Researcher: The target is the bacterial PTS sugar transporter subunit IIA: MKKILKKLLTVNTVFLDLDADTKDGIIAEMVNRLCAAGKISDCEAVLQAILFRENKMSTGMENGIAIPHGKTDQVKELVAAIGRKIEGVDFDSMDQQPSRIFIMTVSPASHSGPHLQFLAEVSKLLKDEEPRRRILEAKKVEDVIHVFV

The starting design is a 91-residue minibinder: NRKEFLKRIREEIKEFAKIYRDNGIDLFLDDDDDDDDELADKLLKFFNRIDPDITASDIADFFEERLKDDFKDFEEEYEEFERLVERLRKQ

In silico complex, binder last:
Amino acid sequence: MKKILKKLLTVNTVFLDLDADTKDGIIAEMVNRLCAAGKISDCEAVLQAILFRENKMSTGMENGIAIPHGKTDQVKELVAAIGRKIEGVDFDSMDQQPSRIFIMTVSPASHSGPHLQFLAEVSKLLKDEEPRRRILEAKKVEDVIHVFV
Amino acid sequence: NRKEFLKRIREEIKEFAKIYRDNGIDLFLDDDDDDDDELADKLLKFFNRIDPDITASDIADFFEERLKDDFKDFEEEYEEFERLVERLRKQ
């Protein structure tokens, strides 16, 4: 499980200071950054897949965590990113608090096991206050990566 | 209906929880104080919260991957694991 986290979380998939102030803006910004880093090729397809899933039911969890995600065969394998917005964004979360840490994933529709594995591991880790605090206080990307690996 | 589906999935999850405990391997969300029913309820709540449209196939994919990683040195049990994964997938 740590091996999949190490493969997916790199300096190019962790975004410390997101600019957007809205749910859709956060999702779009993270997709665009993944595209700029060469991690996905069909940016619009990925964006629409994640927005489609988000519109069914918010992925804003508890404790400032959101897990925007989607399924599309325009990616060949699981892609993941972590974003931070210290000021918080309204994600219609379960505890009605702003979301500040965003775990965004997209996977092929035909193979969802690694996707759920990733979300389970991240959710387990971020239930504890200390890992969340380390992410919110991080000054560089490597500090965030070291929370997960 | 969704209620009947979740009830069937819960029973299948209990079978995976038993496999982990019988082999002394921790399944995520397992507390030492939980019984099989409590762990199954925690896992079902987690899956449903992440994806309210989650399917048996999604959960089967999760356990298939997790078993490969958690039991990589238990090759003799893989045939049984595969049967349980496929039984879950058919729910």

Where do they meet?

Modeller: The binder's second and third helices and nearby loops lie against the target's helical stretch from S112 to K127 and a neighbouring patch including R53, M61 and H69. All structures and outcomes here are computed, not measured. Each candidate is compared with the reference, the best design so far, which begins as the starting design.

Researcher: Is binding worse or better with the binder changes D53F and D58N?

Modeller: Worse, as predicted. Loop residue D53 forms a salt bridge with target K56, and D58 in helix 3 hydrogen-bonds to target S112. Removing both negative charges may matter, but the candidate has no reliable placement, so its contacts are unknown.

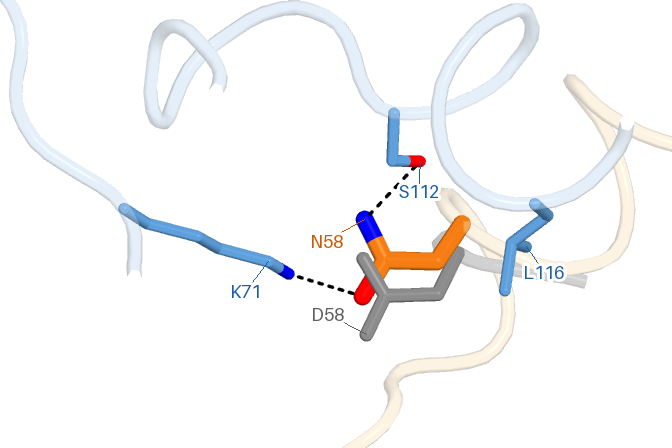
D58N near target K71, S112 and L116, with the old side chain gray, the new one orange and target residues blue. Each close-up shows one of several predicted models, with close polar atoms joined by dashes; only those that persist from model to model count as bonds in the text.

Researcher: Do I50D and R66F enhance binding?

Modeller: No, predicted binding falls sharply. I50 in helix 2 nestles against target I67, H69, L116 and L119, a largely nonpolar spot where aspartate would probably be costly. Phenylalanine also cannot keep R66's salt bridge from helix 3 to target E121. No convincing complex emerges.

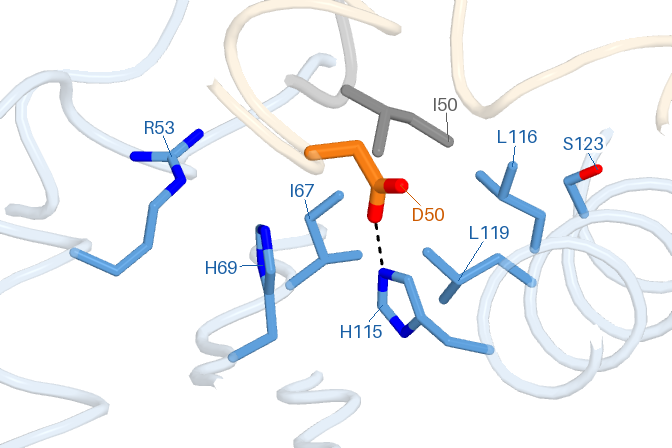
I50D near target I67, H69, L116 and L119.

Researcher: Does D51P with F62Y make a better binder than the reference?

Modeller: No, a much poorer one in the model, with an uncertain pose. F62 in helix 3 rests on target L116, Q117 and A120, where an added hydroxyl may not fit. Loop residue D51 only grazes the target, but proline could distort that loop.

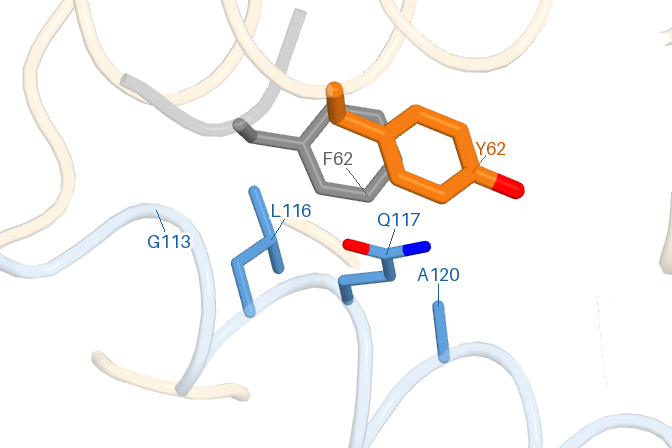
F62Y near target L116, Q117 and A120.

Researcher: If the reference acquires I54W and D69M, which way does binding move?

Modeller: Downward, the prediction says. Loop residue I54 just brushes target L116, and D69 in helix 3 has no lasting contact. Tryptophan may be too bulky, but without a dependable pose the contacts leave this unexplained.

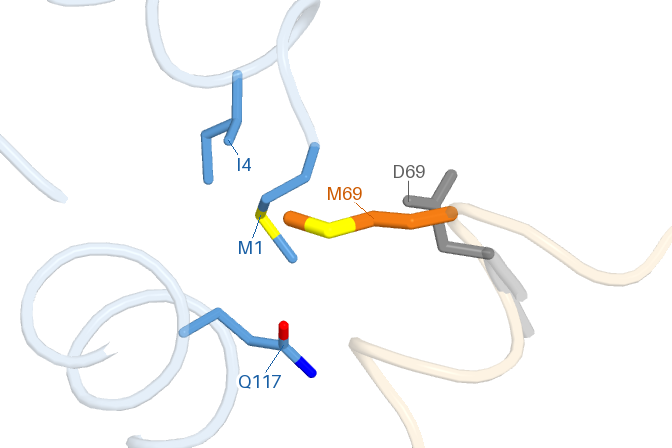
D69M laid onto the reference pose, near target M1, I4 and Q117.

Researcher: Should D58L with E65H count as a gain of binding?

Modeller: No, a large predicted loss. Leucine cannot make D58's hydrogen bond to target S112, and histidine replaces the helix 3 glutamate lying against target Q117. The pose is unresolved, so either could be responsible.

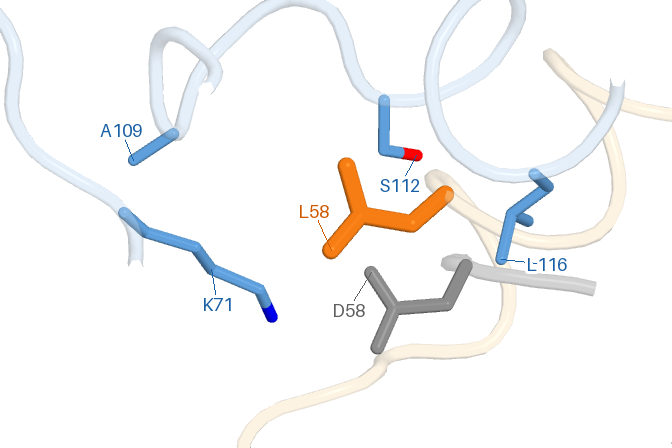
D58L near target K71, S112 and L116.

Researcher: Does the F46Y and F62E candidate bind more poorly than the reference, or not?

Modeller: It is predicted to bind far more poorly, with no trustworthy pose. F46 in helix 2 covers target L119 and A120, and F62 also reaches A120. Bringing a hydroxyl and a charge to this greasy surface probably makes it harder to bury.

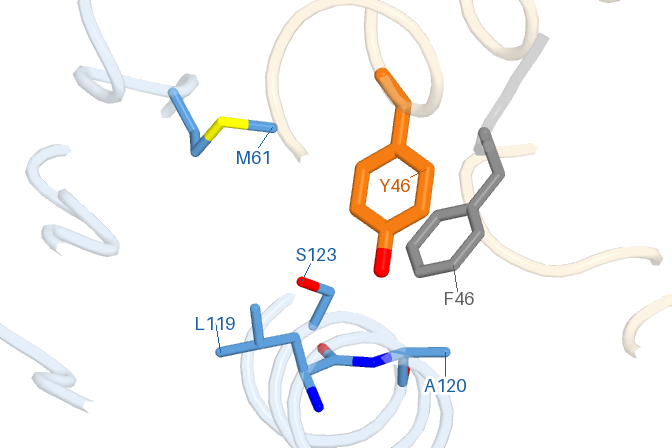
F46Y near target L119, A120 and S123.

Researcher: Is binding worse or better when F46Y comes with D69F?

Modeller: Worse, by prediction, and the placement is unclear. D69 has no regular partner to lose, which casts suspicion on the tyrosine beside target L119 and A120, though F46Y is not tested alone.

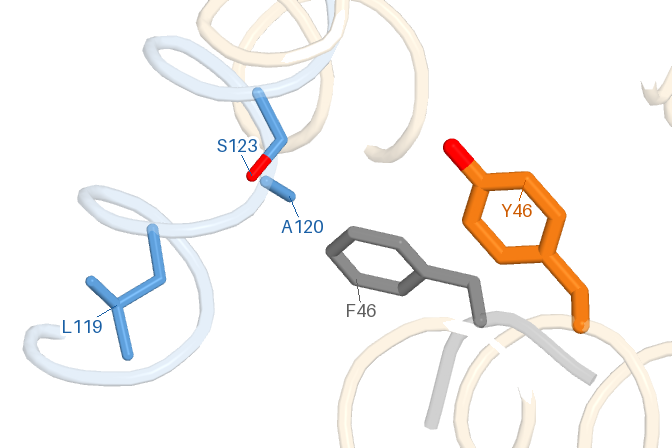
F46Y laid onto the reference pose, near target L119, A120 and S123.

Researcher: Do D61R and F62T enhance binding?

Modeller: No, they greatly reduce modelled binding and leave the pose in doubt. Threonine is probably too small to cover target L116 and A120 as F62 does. The charge reversal alters a helix 3 residue that only skims target S112.

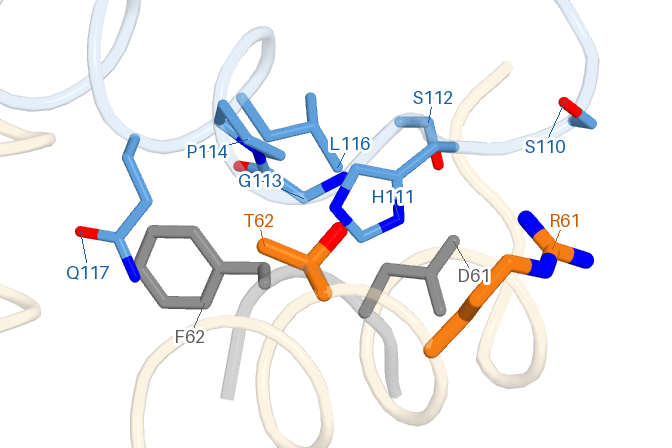
F62T and D61R laid onto the reference pose, near target S112, L116 and Q117.

Researcher: Is the D61I and R66E version the better binder?

Modeller: No, it is expected to be poorer. D61 has little contact to lose, but R66 hydrogen-bonds to target Q117 and pairs with target E121. Glutamate might repel E121, although no firm pose confirms that.

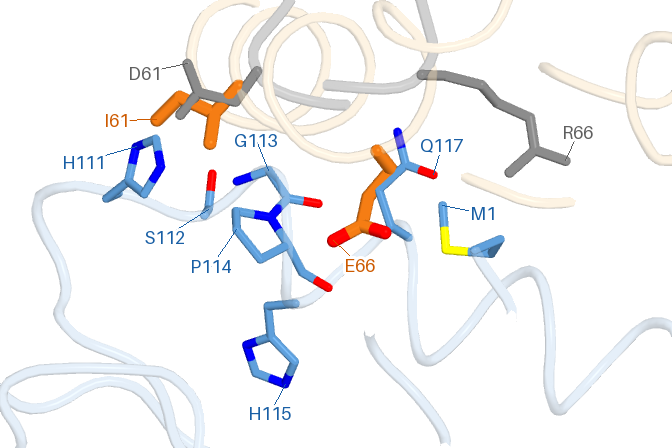
R66E and D61I laid onto the reference pose, near target S112, P114 and Q117.

Researcher: Suppose the reference takes L29I and F62T. Where does binding go?

Modeller: Down, in the prediction, without a settled pose. L29I is a conservative change at a loop position scarcely reaching target K127, so losing the F62 ring is the likelier cause.

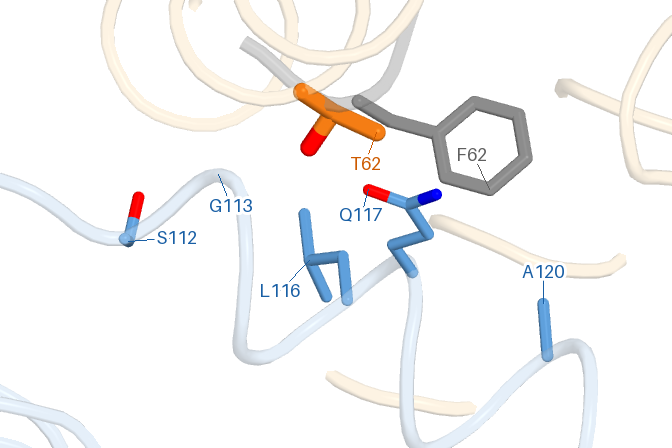
F62T near target L116, Q117 and A120.

Researcher: Is I50T with F62N a gain-of-binding candidate?

Modeller: No, it loses heavily in predicted binding and cannot be placed with confidence. Both original residues press on target L116. Smaller, more polar replacements would plausibly leave that leucine poorly covered.

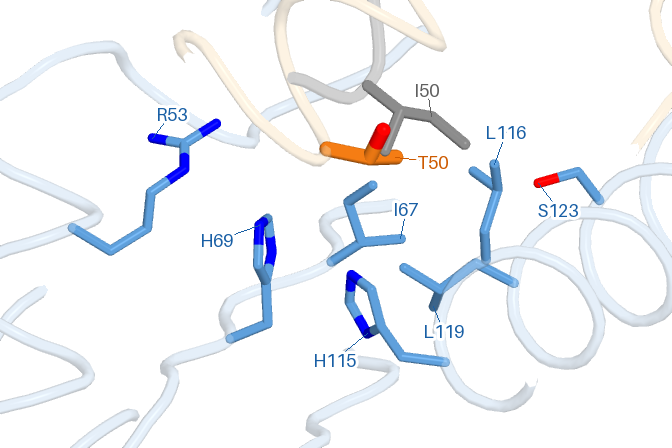
I50T near target I67, H69, L116 and L119.

Researcher: Would D51K with E65Q bind more weakly than the reference, or more strongly?

Modeller: Much more weakly, the model suggests, with no clear pose. D51 makes only glancing contact with target R53 and K71, but both are positive and could repel lysine. E65Q, beside target Q117, removes another negative charge.

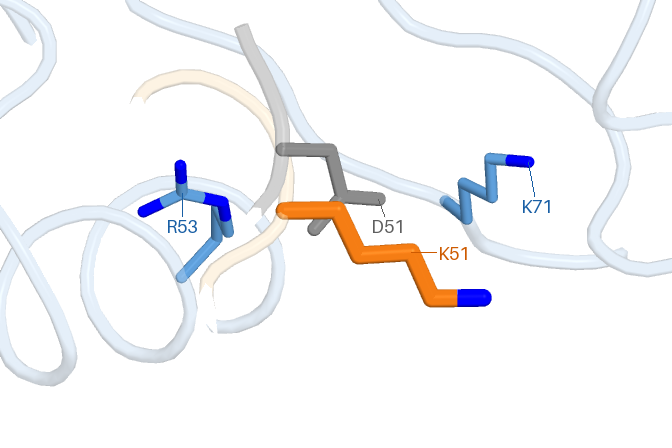
D51K near target R53 and K71.

Researcher: Is binding worse or better with F28V and D36L?

Modeller: Far better, as predicted, and this becomes the reference. In the loop, V28 keeps the phenylalanine's contacts with target A120 and K124 and adds E121. Binder L29 now leans on target K124 and binder D58 on S112, while I50 loses target I67 and F62 its backbone hydrogen bond to Q117. The smaller valine may let the loop settle closer. Position 36 in helix 2 has no consistent contact before or after, but leucine favors helices more than aspartate does and could help the fold. Neither change can take sole credit.

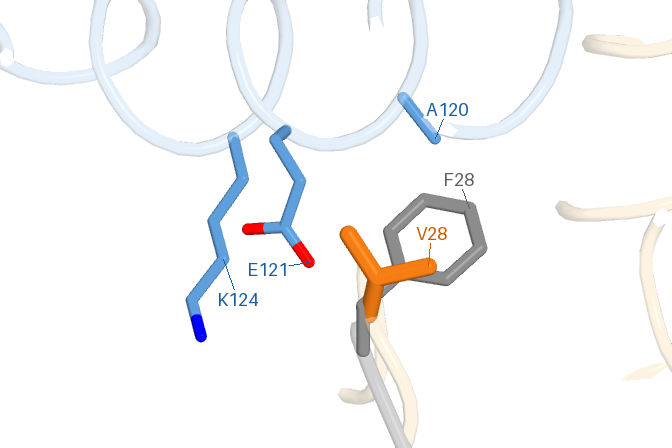
F28V near target A120, E121 and K124.

Researcher: Do I50Q and F62I enhance binding over this reference?

Modeller: No, predicted binding drops steeply. Q50 gains a hydrogen bond to target R53 and touches I67, but lets go of L116 and L119. I62 meets target G113 and Q117 and also abandons L116. The binder shifts, pulling its R49 off target M61 and M94. The new polar contact apparently cannot repay the lost nonpolar packing.

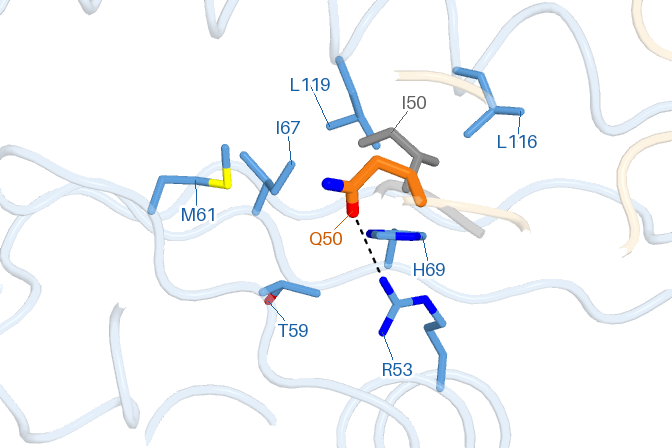
I50Q near target R53, I67, H69, L116 and L119.

Researcher: Does N48D with D58Q make the better binder?

Modeller: Yes, much better in the prediction, so both join the reference. Position 48 in helix 2 only grazes target M57 either way. Q58 stays against target S112 but gives up the hydrogen bond there and the salt bridge to target K71 that D58 has in the preceding reference. Binder D51 gains a salt bridge to target K56 and F62 recovers its backbone hydrogen bond, while R66 loses its bridge to E121.

These trades do not clearly explain the gain. D48's charge may suit the target's positive patch, or glutamine may steady helix 3. Aspartate at 58 seems dispensable, so the earlier losses with D58N and D58L may reflect those particular side chains or their accompanying changes.

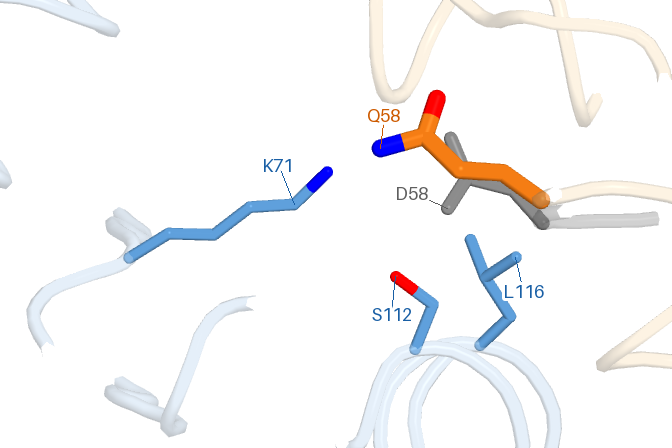
D58Q near target K71, S112 and L116.

Researcher: If the reference acquires R49Q and D69V, which way does binding move?

Modeller: Sharply downward in the model, with no credible pose. R49 in helix 2 lies along target M61 and M94 and hydrogen-bonds to the backbone of target S58 and G60. Glutamine probably lacks the reach to do both. D69 has no stable contact, though valine could weaken its helix.

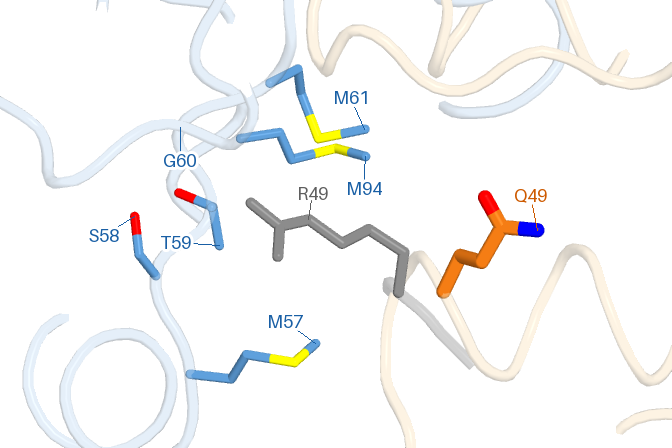
R49Q laid onto the reference pose, near target S58, G60, M61 and M94.

Researcher: Which design comes out best?

Modeller: The one carrying F28V, D36L, N48D and D58Q. It is predicted to bind far better than the start, with a confidently modelled interface: NRKEFLKRIREEIKEFAKIYRDNGIDLVLDDDDDDLDELADKLLKFFDRIDPDITASQIADFFEERLKDDFKDFEEEYEEFERLVERLRKQ

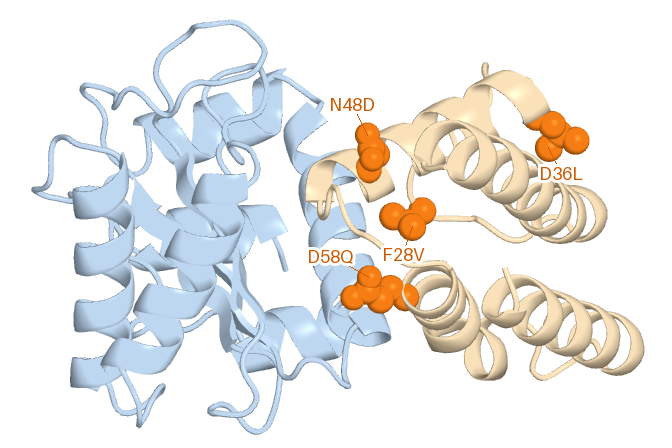
The final complex, with the target pale blue, the binder pale orange and side chains that differ from the start as orange spheres.

Researcher: What does this target want from a binder?

Modeller: The predictions favor a nonpolar core, with binder F46, I50 and F62 covering target L116, L119 and A120. Around it, they favor a long arginine at binder 49 for the target's methionines and loop backbone, and acidic residues at 31, 51 and 53 facing target K127, K71 and K56. Binder E65 and R66 lie against target Q117. Compact valine at binder 28 and glutamine at 58 are favored alongside L36 and D48.

They disfavor polar or smaller replacements in the core, added hydroxyls on its rings, a shorter side chain at 49, and lysine or proline at 51. Every change comes paired with another, so these preferences for individual positions remain inferences.